A phenylalanine on one of the target's strands sat at the heart of this site, with a loop tryptophan off to one side. The target was an SseB protein N-terminal domain-containing protein from Pseudomonadota, possibly just one domain of it, and the binder was an antibody Fv. All structures and binding effects here were computed, and however plausible, none was measured.

Target: MDEDQAKIIHALFSQPENIYSLLWWGDPEDNKINARSFIINGHDSIPIFAHESEAKSQIAGSGFEKDLVSVKPALLAAILQGMDYAILNPGGSRPIQFKTCAVAQYAENN

Starting design: VH: EVKLQESGGGLVQPGGSLKLSCATSGFTFSKYDMYWVRQTPEKRLEWVAYIDSLFNSIYYPDTVKGRFTISRDNAKNTLYLQMSRLKSEDTAMYYCARGIGPFSMDYWGQGTTVTVSS VL: DIVLTQSPSSLSASLGDTITITCHASQNVSKYLSWYQQKPGNIPKLLIYKASNLHTGVPSRFSGSGSGTGFTLTISSLQPEDIATYYCQQFYKNTITFGGGTKLEIK

Here is the predicted structure of the unmutated complex.
């Protein structure tokens, strides 16, 4: 895990009451989180938005508006264990793509 | 009014190349997922290419991967399909279509015919 | 690949009938199943998206249901303009496949 990924993982998970936005597949009635992923920079990646307003701005008019879900860090960590990559703020000024295996390493050391 | 118009089809020999265009108007092109779908002479509908509006992620079925390239020019409101190493099974009517989110295609063009024959 | 199998492949019905067309997915596609109508000589037209949502301008006698692997399109009070081929289409995990179509004719 490189130093930049470690910083990102710490920022995402150090504040347990933070709220992140994801795009979601699936039936809400099943009470299952099934995060939507996209091929970004050659990797199938879950987009994570640090702020709901940025997510809504990026998806406005796209038809994804009803597929936005809010999650806390604990649930985010569980979602990411099922995927290889994630990207933080993919429409923002500094999007950061990282390997999700680093989340498991963070949880083991903290 | 939402409008899509394909062009660039024609007769080509196996191994040849063609570039299809889809001119669009009546909507904010950059905000919509865009698709190429073909209909074979047997009337089967087959997805050919997809480019999403959020991240410009590009997807192909295995049948065309490595031979076809989808692209979009948001400044010109135009979708493209570059087809290479064409085979007889690529003979079809080619439609461009606009996505309604990640689920379906709510507006279709009238299509352009590609015939791959010796 | 996710295979969609439509049943029946063709159907003959009378005006005013209620008919059903089924679409079976080889894998769970959740509710990401759409239905299209293609009248003879015309381009495909979206009827239903996300299994049960009627697209703008589609008559209410069309309805869709299902989730997972089994889906149904129902046309009630069949009208002459409903003569068409109907296709299902899935969009799950960024892949797209269509069913083989169901051709609807008048007796």
């Amino acid at each position: 895990m490189d130093e930049d990924q470690a910083k990102i993982i710490h920022a995402l998970f150090s504040q347990p009451e933070n709220i992140y936005s994801l795009l979601w597949w699936g039936d809400p009635e099943d009470n299952k989180i099934n995060a939507r992923s996209f091929i970004i920079n050659g990797h199938d990646s879950i987009p994570i938005f640090a702020h709901e307003s940025e997510a809504k701005s990026q998806i406005a008019g796209s038809g994804f508006e009803k597929d936005l879900v809010s999650v806390k860090p604990a649930l985010l960590a569980a979602i990411l264990q099922g995927m290889d990559y994630a990207i933080l703020n993919p429409g923002g000024s500094r999007p950061i793509q990282f390997k999700t295996c680093a989340v498991a390493q963070y949880a083991e050391n903290n | 009014e939402v409008k899509l118009q394909e062009s660039g089809g024609g007769l080509v020999q196996p191994g040849g190349s063609l570039k299809l265009s889809c001119a669009t108007s009546g909507f904010t092109f950059s905000k919509y997922d865009m698709y190429w779908v073909r209909q074979t002479p047997e009337k089967r509908l087959e997805w050919v290419a997809y480019i999403d509006s959020l991240f410009n992620s590009i997807y192909y079925p295995d049948t065309v991967k490595g031979r076809f390239t989808i692209s979009r020019d948001n400044a010109k409101n135009t979708l493209y399909l570059q087809m290479s190493r064409l085979k007889s099974e690529d003979t079809a009517m080619y439609y461009c279509a606009r996505g309604i989110g990640p689920f379906s295609m709510d507006y279709w063009g009238q299509g352009t015919t590609v015939t791959v024959s010796s | 690949d996710i295979v969609l199998t439509q049943s029946p492949s063709s159907l003959s019905a009378s005006l005013g009938d209620t008919i059903t067309i089924t679409c079976h997915a080889s894998q769970n596609v959740s509710k990401y199943l759409s239905w299209y109508q293609q009248k003879p000589g015309n381009i495909p037209k979206l009827l239903i998206y996300k299994a049960s949502n009627l697209h703008t301008g589609v008559p209410s006698r069309f309805s869709g249901s299902g989730s997972g692997t089994g889906f149904t399109l129902t046309i009630s009070s069949l009208q002459p303009e409903d003569i068409a081929t109907y296709y299902c289409q899935q969009f799950y995990k960024n892949t797209i496949t269509f069913g083989g179509g169901t051709k609807l004719e008048i007796k």

H: and L: mark the heavy and light chains, and unprefixed residues belong to the target. Numbering runs sequentially along each chain, not by an antibody scheme. At the start, CDR-H2 covered that phenylalanine, F38, CDR-H3 touched R36 and F64, and the light chain lay against the tryptophan, W25.

## Trial 1: L:S30Y

L:S30, in CDR-L1, had no lasting contact with the target. Tyrosine there brought a predicted gain and became part of the working design. The ring packed on G26, the pose shifted, and H:S57 picked up F38. A larger side chain probably reached loop surface that serine could not.

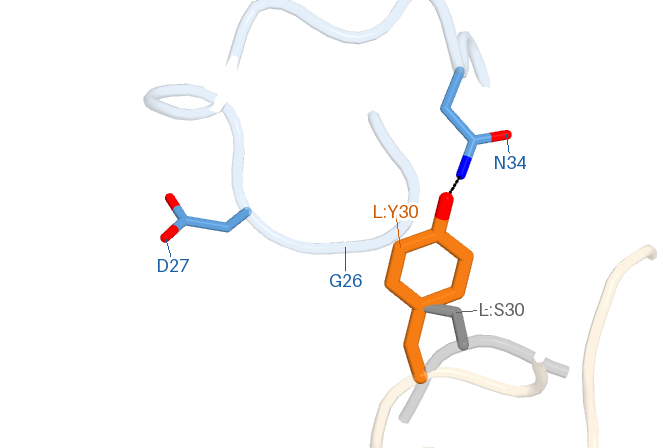
L:S30Y near G26, D27 and N34, with the old side chain gray, the new one orange and target residues blue. These views use one predicted model apiece and draw its polar contacts as dashes; only those that persist from model to model count as bonds in the text.

## Trial 2: H:P102V/L:Y92R

H:P102 in CDR-H3 rested on F64, while L:Y92 in CDR-L3 packed on W25 and hydrogen-bonded to N34. The pair gave a predicted loss. Neither replacement held a contact, and L:Y32 lost its bond to the G26 backbone. Removing the aromatic partner of W25 was a plausible cause, though the valine may have contributed.

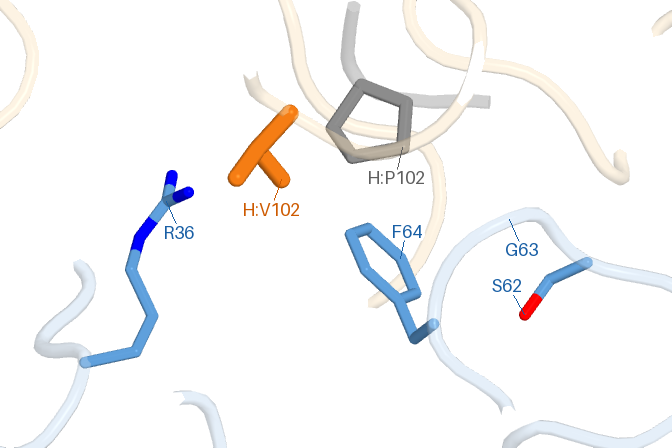
H:P102V with R36, S62, G63 and F64.

## Trial 3: H:G101S/L:Y30E

H:G101 in CDR-H3 only grazed S62 and G63, and L:Y30 lay on G26. Predicted binding was essentially unchanged, so the working design stayed. In a shifted pose, the serine hydrogen-bonded to D67 and the glutamate brushed N34. H:K31 gained contacts along A60 to S62, perhaps offsetting those lost at F38, F64 and N34.

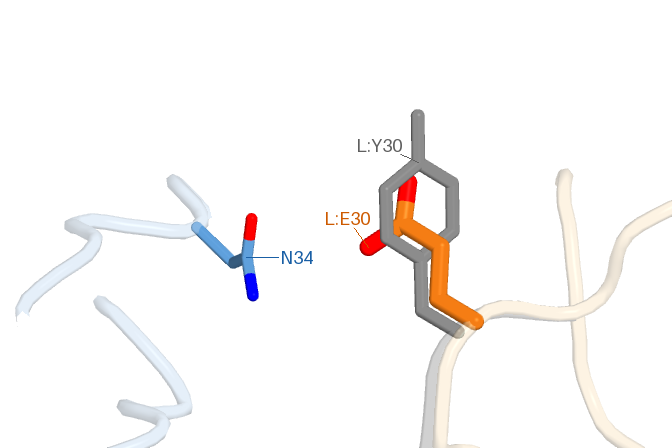
L:Y30E beside N34, with the old binder laid onto the new pose.

## Trial 4: H:F103I/L:Y30F

H:F103 in CDR-H3 made glancing contact with G63, and L:Y30 packed on G26. These mutations made no real predicted difference and were not kept. Isoleucine found no steady partner, while phenylalanine still covered G26. Apparently neither the ring at H:103 nor the hydroxyl at L:30 had been contributing much.

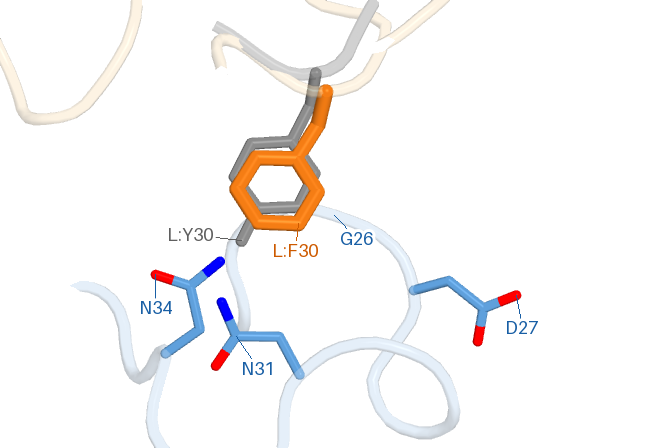
L:Y30F among G26, D27, N31 and N34.

## Trial 5: H:P102G/H:F103E

Here the proline on F64 and the phenylalanine skimming G63 were replaced together. A predicted gain followed, and both mutations entered the working design. H:E103 formed a salt bridge with K66, despite the like charge of D67 nearby. H:G102 hardly reached F64, but H:G101 made a backbone-to-backbone hydrogen bond with S62. The charge pair was a likely contributor, and glycine may have helped the loop settle, but their effects were not separated.

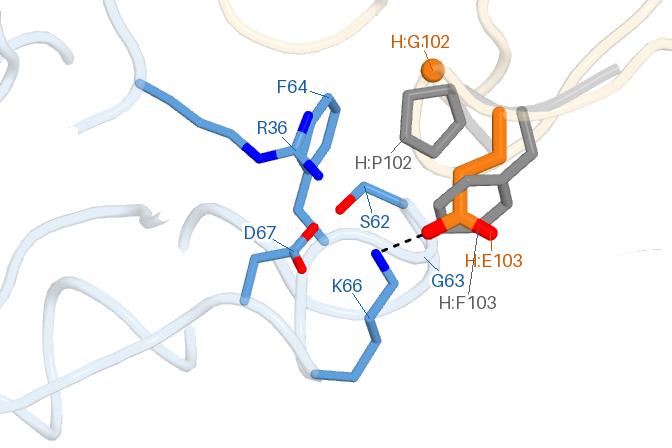
H:F103E and H:P102G with R36, S62, G63, F64, K66 and D67.

## Trial 6: H:D52V/L:Y30E

H:D52 in CDR-H2 sat against F38, and L:Y30 was by now hydrogen-bonded to N34. The result was a predicted gain, and both were carried forward. Valine packed on F64, and L:E30 formed a salt bridge with K32, though close to the negative D30. L:K93 also engaged W25 and N34.

Valine plausibly suited the aromatic patch better than a carboxylate, which is costly to strip of water. L:Y30E had accompanied no change in trial 3, but with a different partner and background, so the credit remained uncertain.

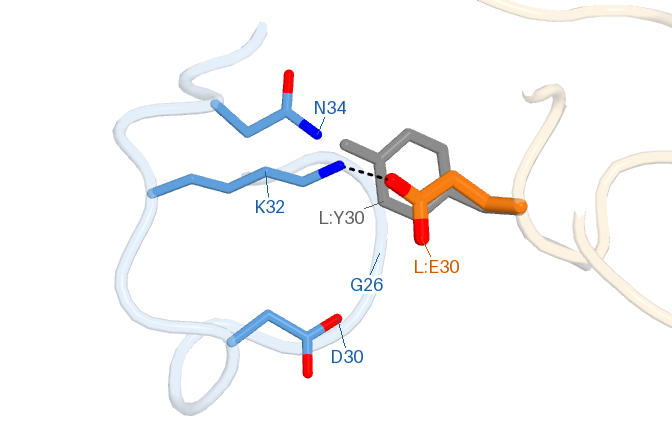
L:Y30E with G26, D30, K32 and N34.

## Trial 7: H:G101S/H:E103G

H:G101 held the backbone bond to S62, and H:E103 packed on K66 and paired with its charge. Changing both led to a predicted loss. The binder adopted a different pose, with serine just reaching S37 and D44 and glycine making no steady contact. Since H:G101S had been tolerated in trial 3, suspicion fell more on the missing salt bridge.

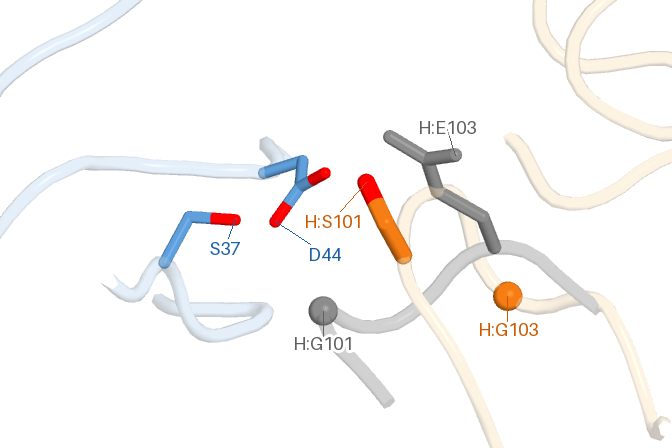
H:G101S and H:E103G with S37 and D44, the old binder laid onto the new pose.

## Trial 8: H:G101N/L:Y92R

These mutations replaced the glycine bonded to S62 and the tyrosine that met W25 and N34. The predicted loss was large. Asparagine had no steady contact, and arginine only skimmed W25. The H:L54 contact with F38, the H:I100 contact with S62 and the L:E30 salt bridge also disappeared. Arginine again seemed a poor substitute for the ring, and asparagine may have disturbed CDR-H3.

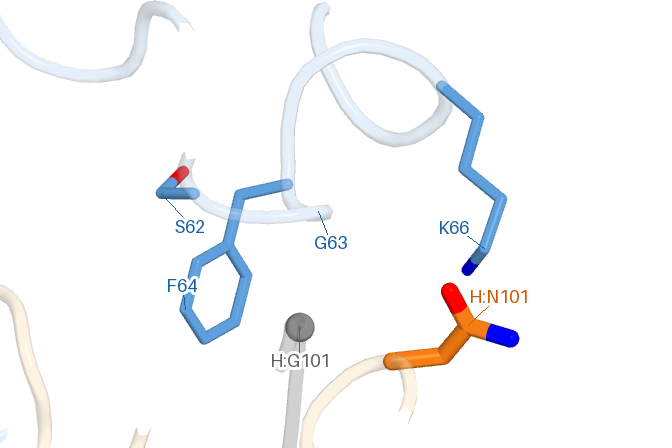
H:G101N with S62, G63, F64 and K66.

## Trial 9: H:Y59F/L:K50E

H:Y59 in CDR-H2 packed on I39 and hydrogen-bonded to its backbone, while L:K50 in CDR-L2 sat near the like-charged K66. Together the mutations produced a large predicted loss. Phenylalanine packed on F38 and I39 but had no hydroxyl to bond with. The charge reversal made no salt bridge to K66, and L:E30 lost its own to K32. The missing polar contacts probably mattered.

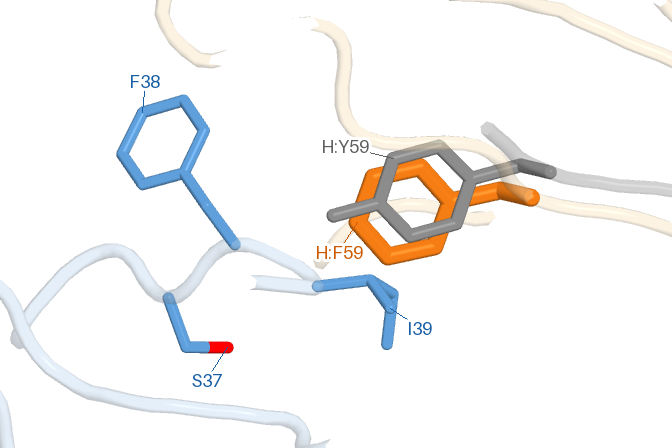
H:Y59F beside S37, F38 and I39.

## Trial 10: H:I58V/H:G101Y

H:I58 in CDR-H2 scarcely touched I39, and H:G101 bonded to S62. This variant showed a large predicted loss. Neither new residue kept a contact, and H:V52, H:I100 and H:E103 lost their links to F64, S62 and K66, respectively. A bulky ring where the backbones had met seemed a likelier cause than trimming a peripheral isoleucine.

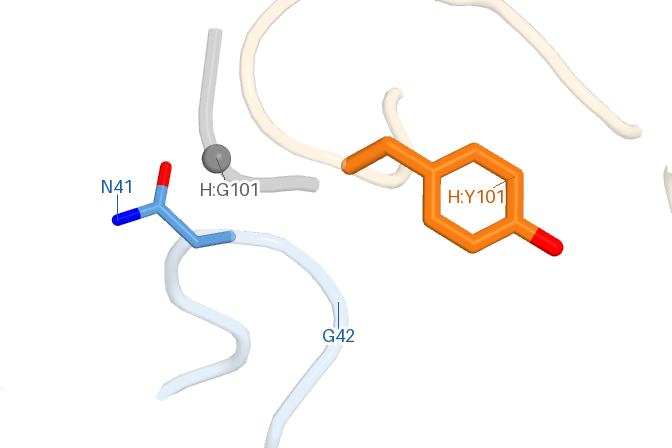
H:G101Y with N41 and G42, the old binder laid onto the new pose.

## Trial 11: H:L54D/H:S57G

In CDR-H2, H:L54 nestled among F38, I59 and F64, and H:S57 packed on I39 and bonded to its backbone. A large predicted loss resulted. The complex could not be modelled reliably, so no new contacts could be assigned. Chemically, aspartate was a poor match for that hydrophobic cluster, and glycine removed the serine's hydroxyl.

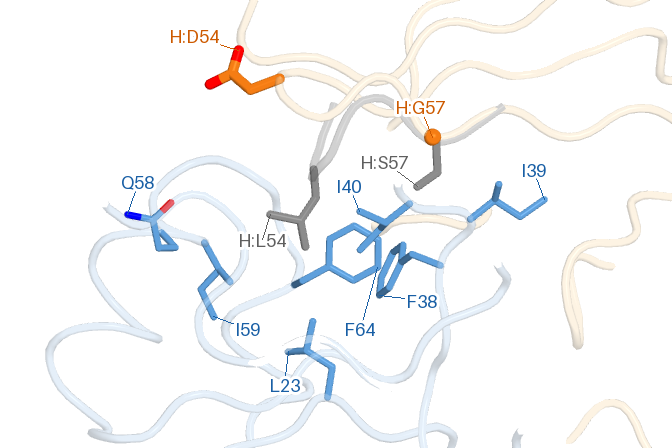
H:L54D and H:S57G with F38, I39, I59 and F64, the variant laid onto the earlier pose.

## Trial 12: H:F55L/H:I100V

H:F55 in CDR-H2 lay against F38, I40, P47 and P90, and H:I100 in CDR-H3 covered S62 and G63. Shrinking both caused a large predicted loss, and the binder's placement became uncertain. Although both swaps stayed hydrophobic, leucine may have been unable to fill the space of a flat ring, and valine may have fallen short of the loop.

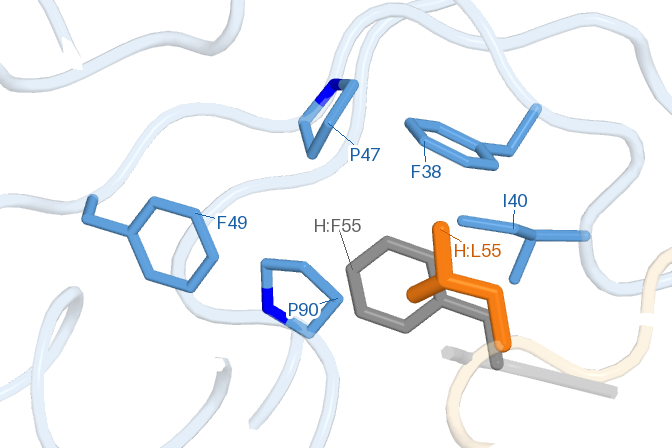
H:F55L with F38, I40, P47, F49 and P90, the variant laid onto the earlier pose.

## Trial 13: L:Y92N/L:N94G

In CDR-L3, L:Y92 met W25 and N34, and L:N94 hydrogen-bonded to the S37 backbone. The outcome was a large predicted loss. The binder sat differently, with neither new residue holding the target. Losing ring packing and hydrogen bonds together probably loosened this side of the interface.

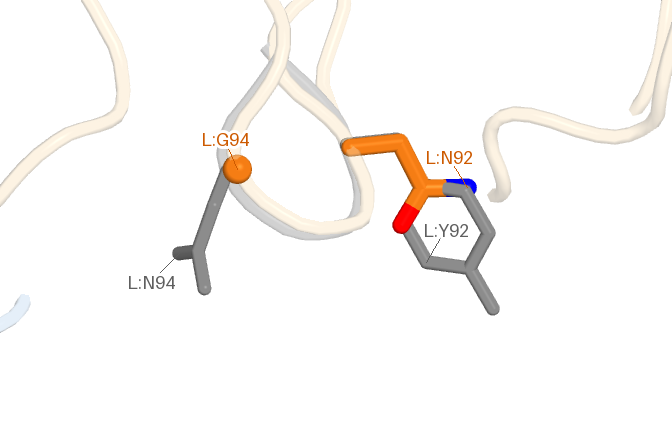
L:Y92N and L:N94G, the old binder laid onto the new pose, with no target residue close enough to draw.

## Trial 14: H:S57I/L:N94D

H:S57 and L:N94 bonded to the backbone at I39 and S37, on either side of F38. Mutating them gave a large predicted loss, with no trustworthy pose to inspect. Isoleucine cannot hydrogen-bond through its side chain, and aspartate lacks asparagine's donor group, so either could have broken a link to the backbone.

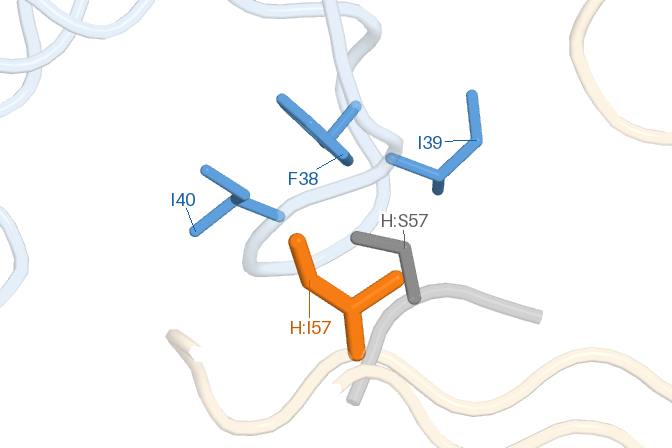
H:S57I next to F38, I39 and I40.

## Trial 15: H:Y59L/L:K93L

H:Y59 packed on and bonded to I39, while L:K93 in CDR-L3 packed on W25 and bonded to N34. The two leucines came with a predicted loss. H:L59 lost touch with the target, whereas L:L93 still packed on W25 and N34, without the hydrogen bond. That pointed toward H:Y59, in line with trial 9.

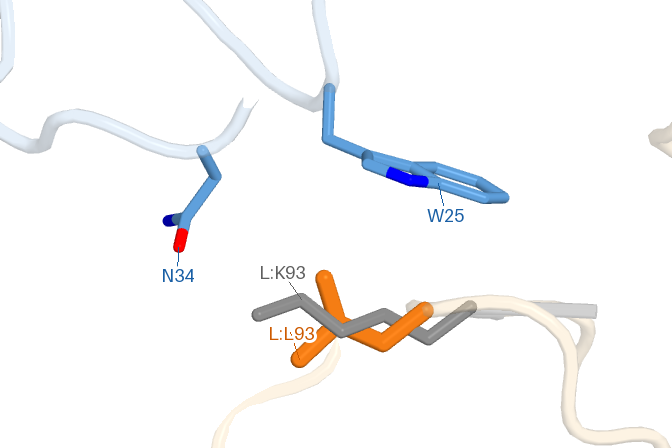
L:K93L with W25 and N34.

## Trial 16: H:G102S/H:E103F

H:G102 lightly touched F64, and H:E103 was paired with K66. The prediction was a loss. In a different pose, serine had no steady contact and the restored phenylalanine packed on I39 and D44. As in trial 7, giving up the glutamate may have freed CDR-H3 from K66, though the serine could have shared the blame.

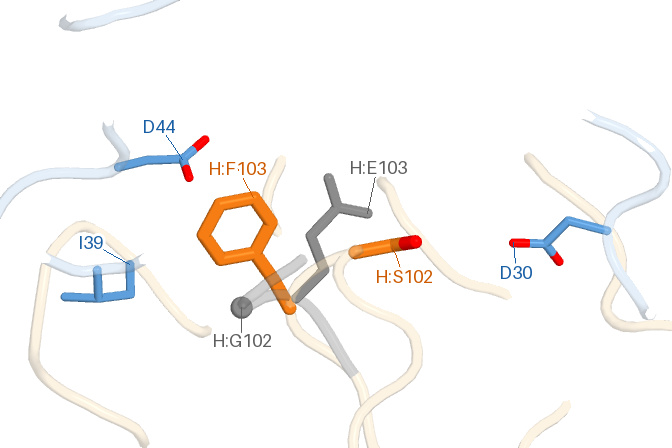
H:E103F and H:G102S with D30, I39 and D44, the old binder laid onto the new pose.

## What the target favored

The best design was the working design from trial 6, carrying H:D52V/H:P102G/H:F103E/L:S30E relative to the start. Overall it showed a large predicted gain, with moderate confidence in the modelled interface.

Final design: VH: EVKLQESGGGLVQPGGSLKLSCATSGFTFSKYDMYWVRQTPEKRLEWVAYIVSLFNSIYYPDTVKGRFTISRDNAKNTLYLQMSRLKSEDTAMYYCARGIGGESMDYWGQGTTVTVSS VL: DIVLTQSPSSLSASLGDTITITCHASQNVEKYLSWYQQKPGNIPKLLIYKASNLHTGVPSRFSGSGSGTGFTLTISSLQPEDIATYYCQQFYKNTITFGGGTKLEIK

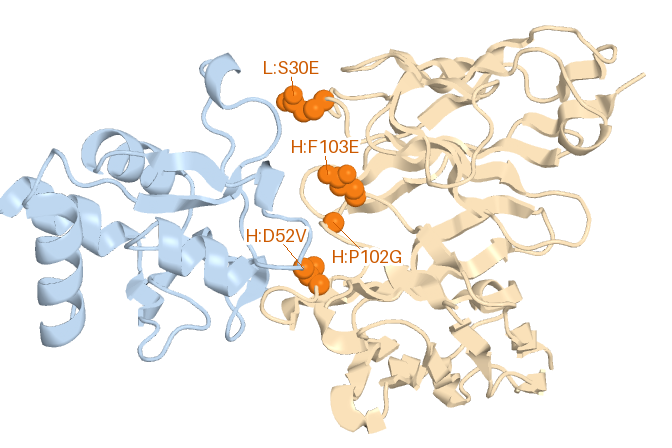
The final complex, with the target pale blue, the binder pale orange and side chains that differ from the start as orange spheres.

Most mutations came in pairs, so preferences at single positions remained inferences. The predictions favored a hydrophobic CDR-H2 over the F38 and F64 patch, with valine at H:52, leucine at H:54 and an aromatic ring at H:55. Alongside it, they favored H:S57, H:Y59 and L:N94 as hydrogen-bond partners for the backbone at I39 and S37, and tyrosines at L:32 and L:92 against W25.

In CDR-H3, they favored H:I100 followed by glycines at H:101 and H:102, close to the loop from S62 to F64. Glutamates at H:103 and L:30 suited K66 and K32 at the edges. The changes to avoid, by these predictions, were charge in the hydrophobic patch, smaller side chains at H:55 and H:100, bulk at H:101, and removal of the L:92 ring, the K66 salt bridge or the polar groups that held the target's backbone.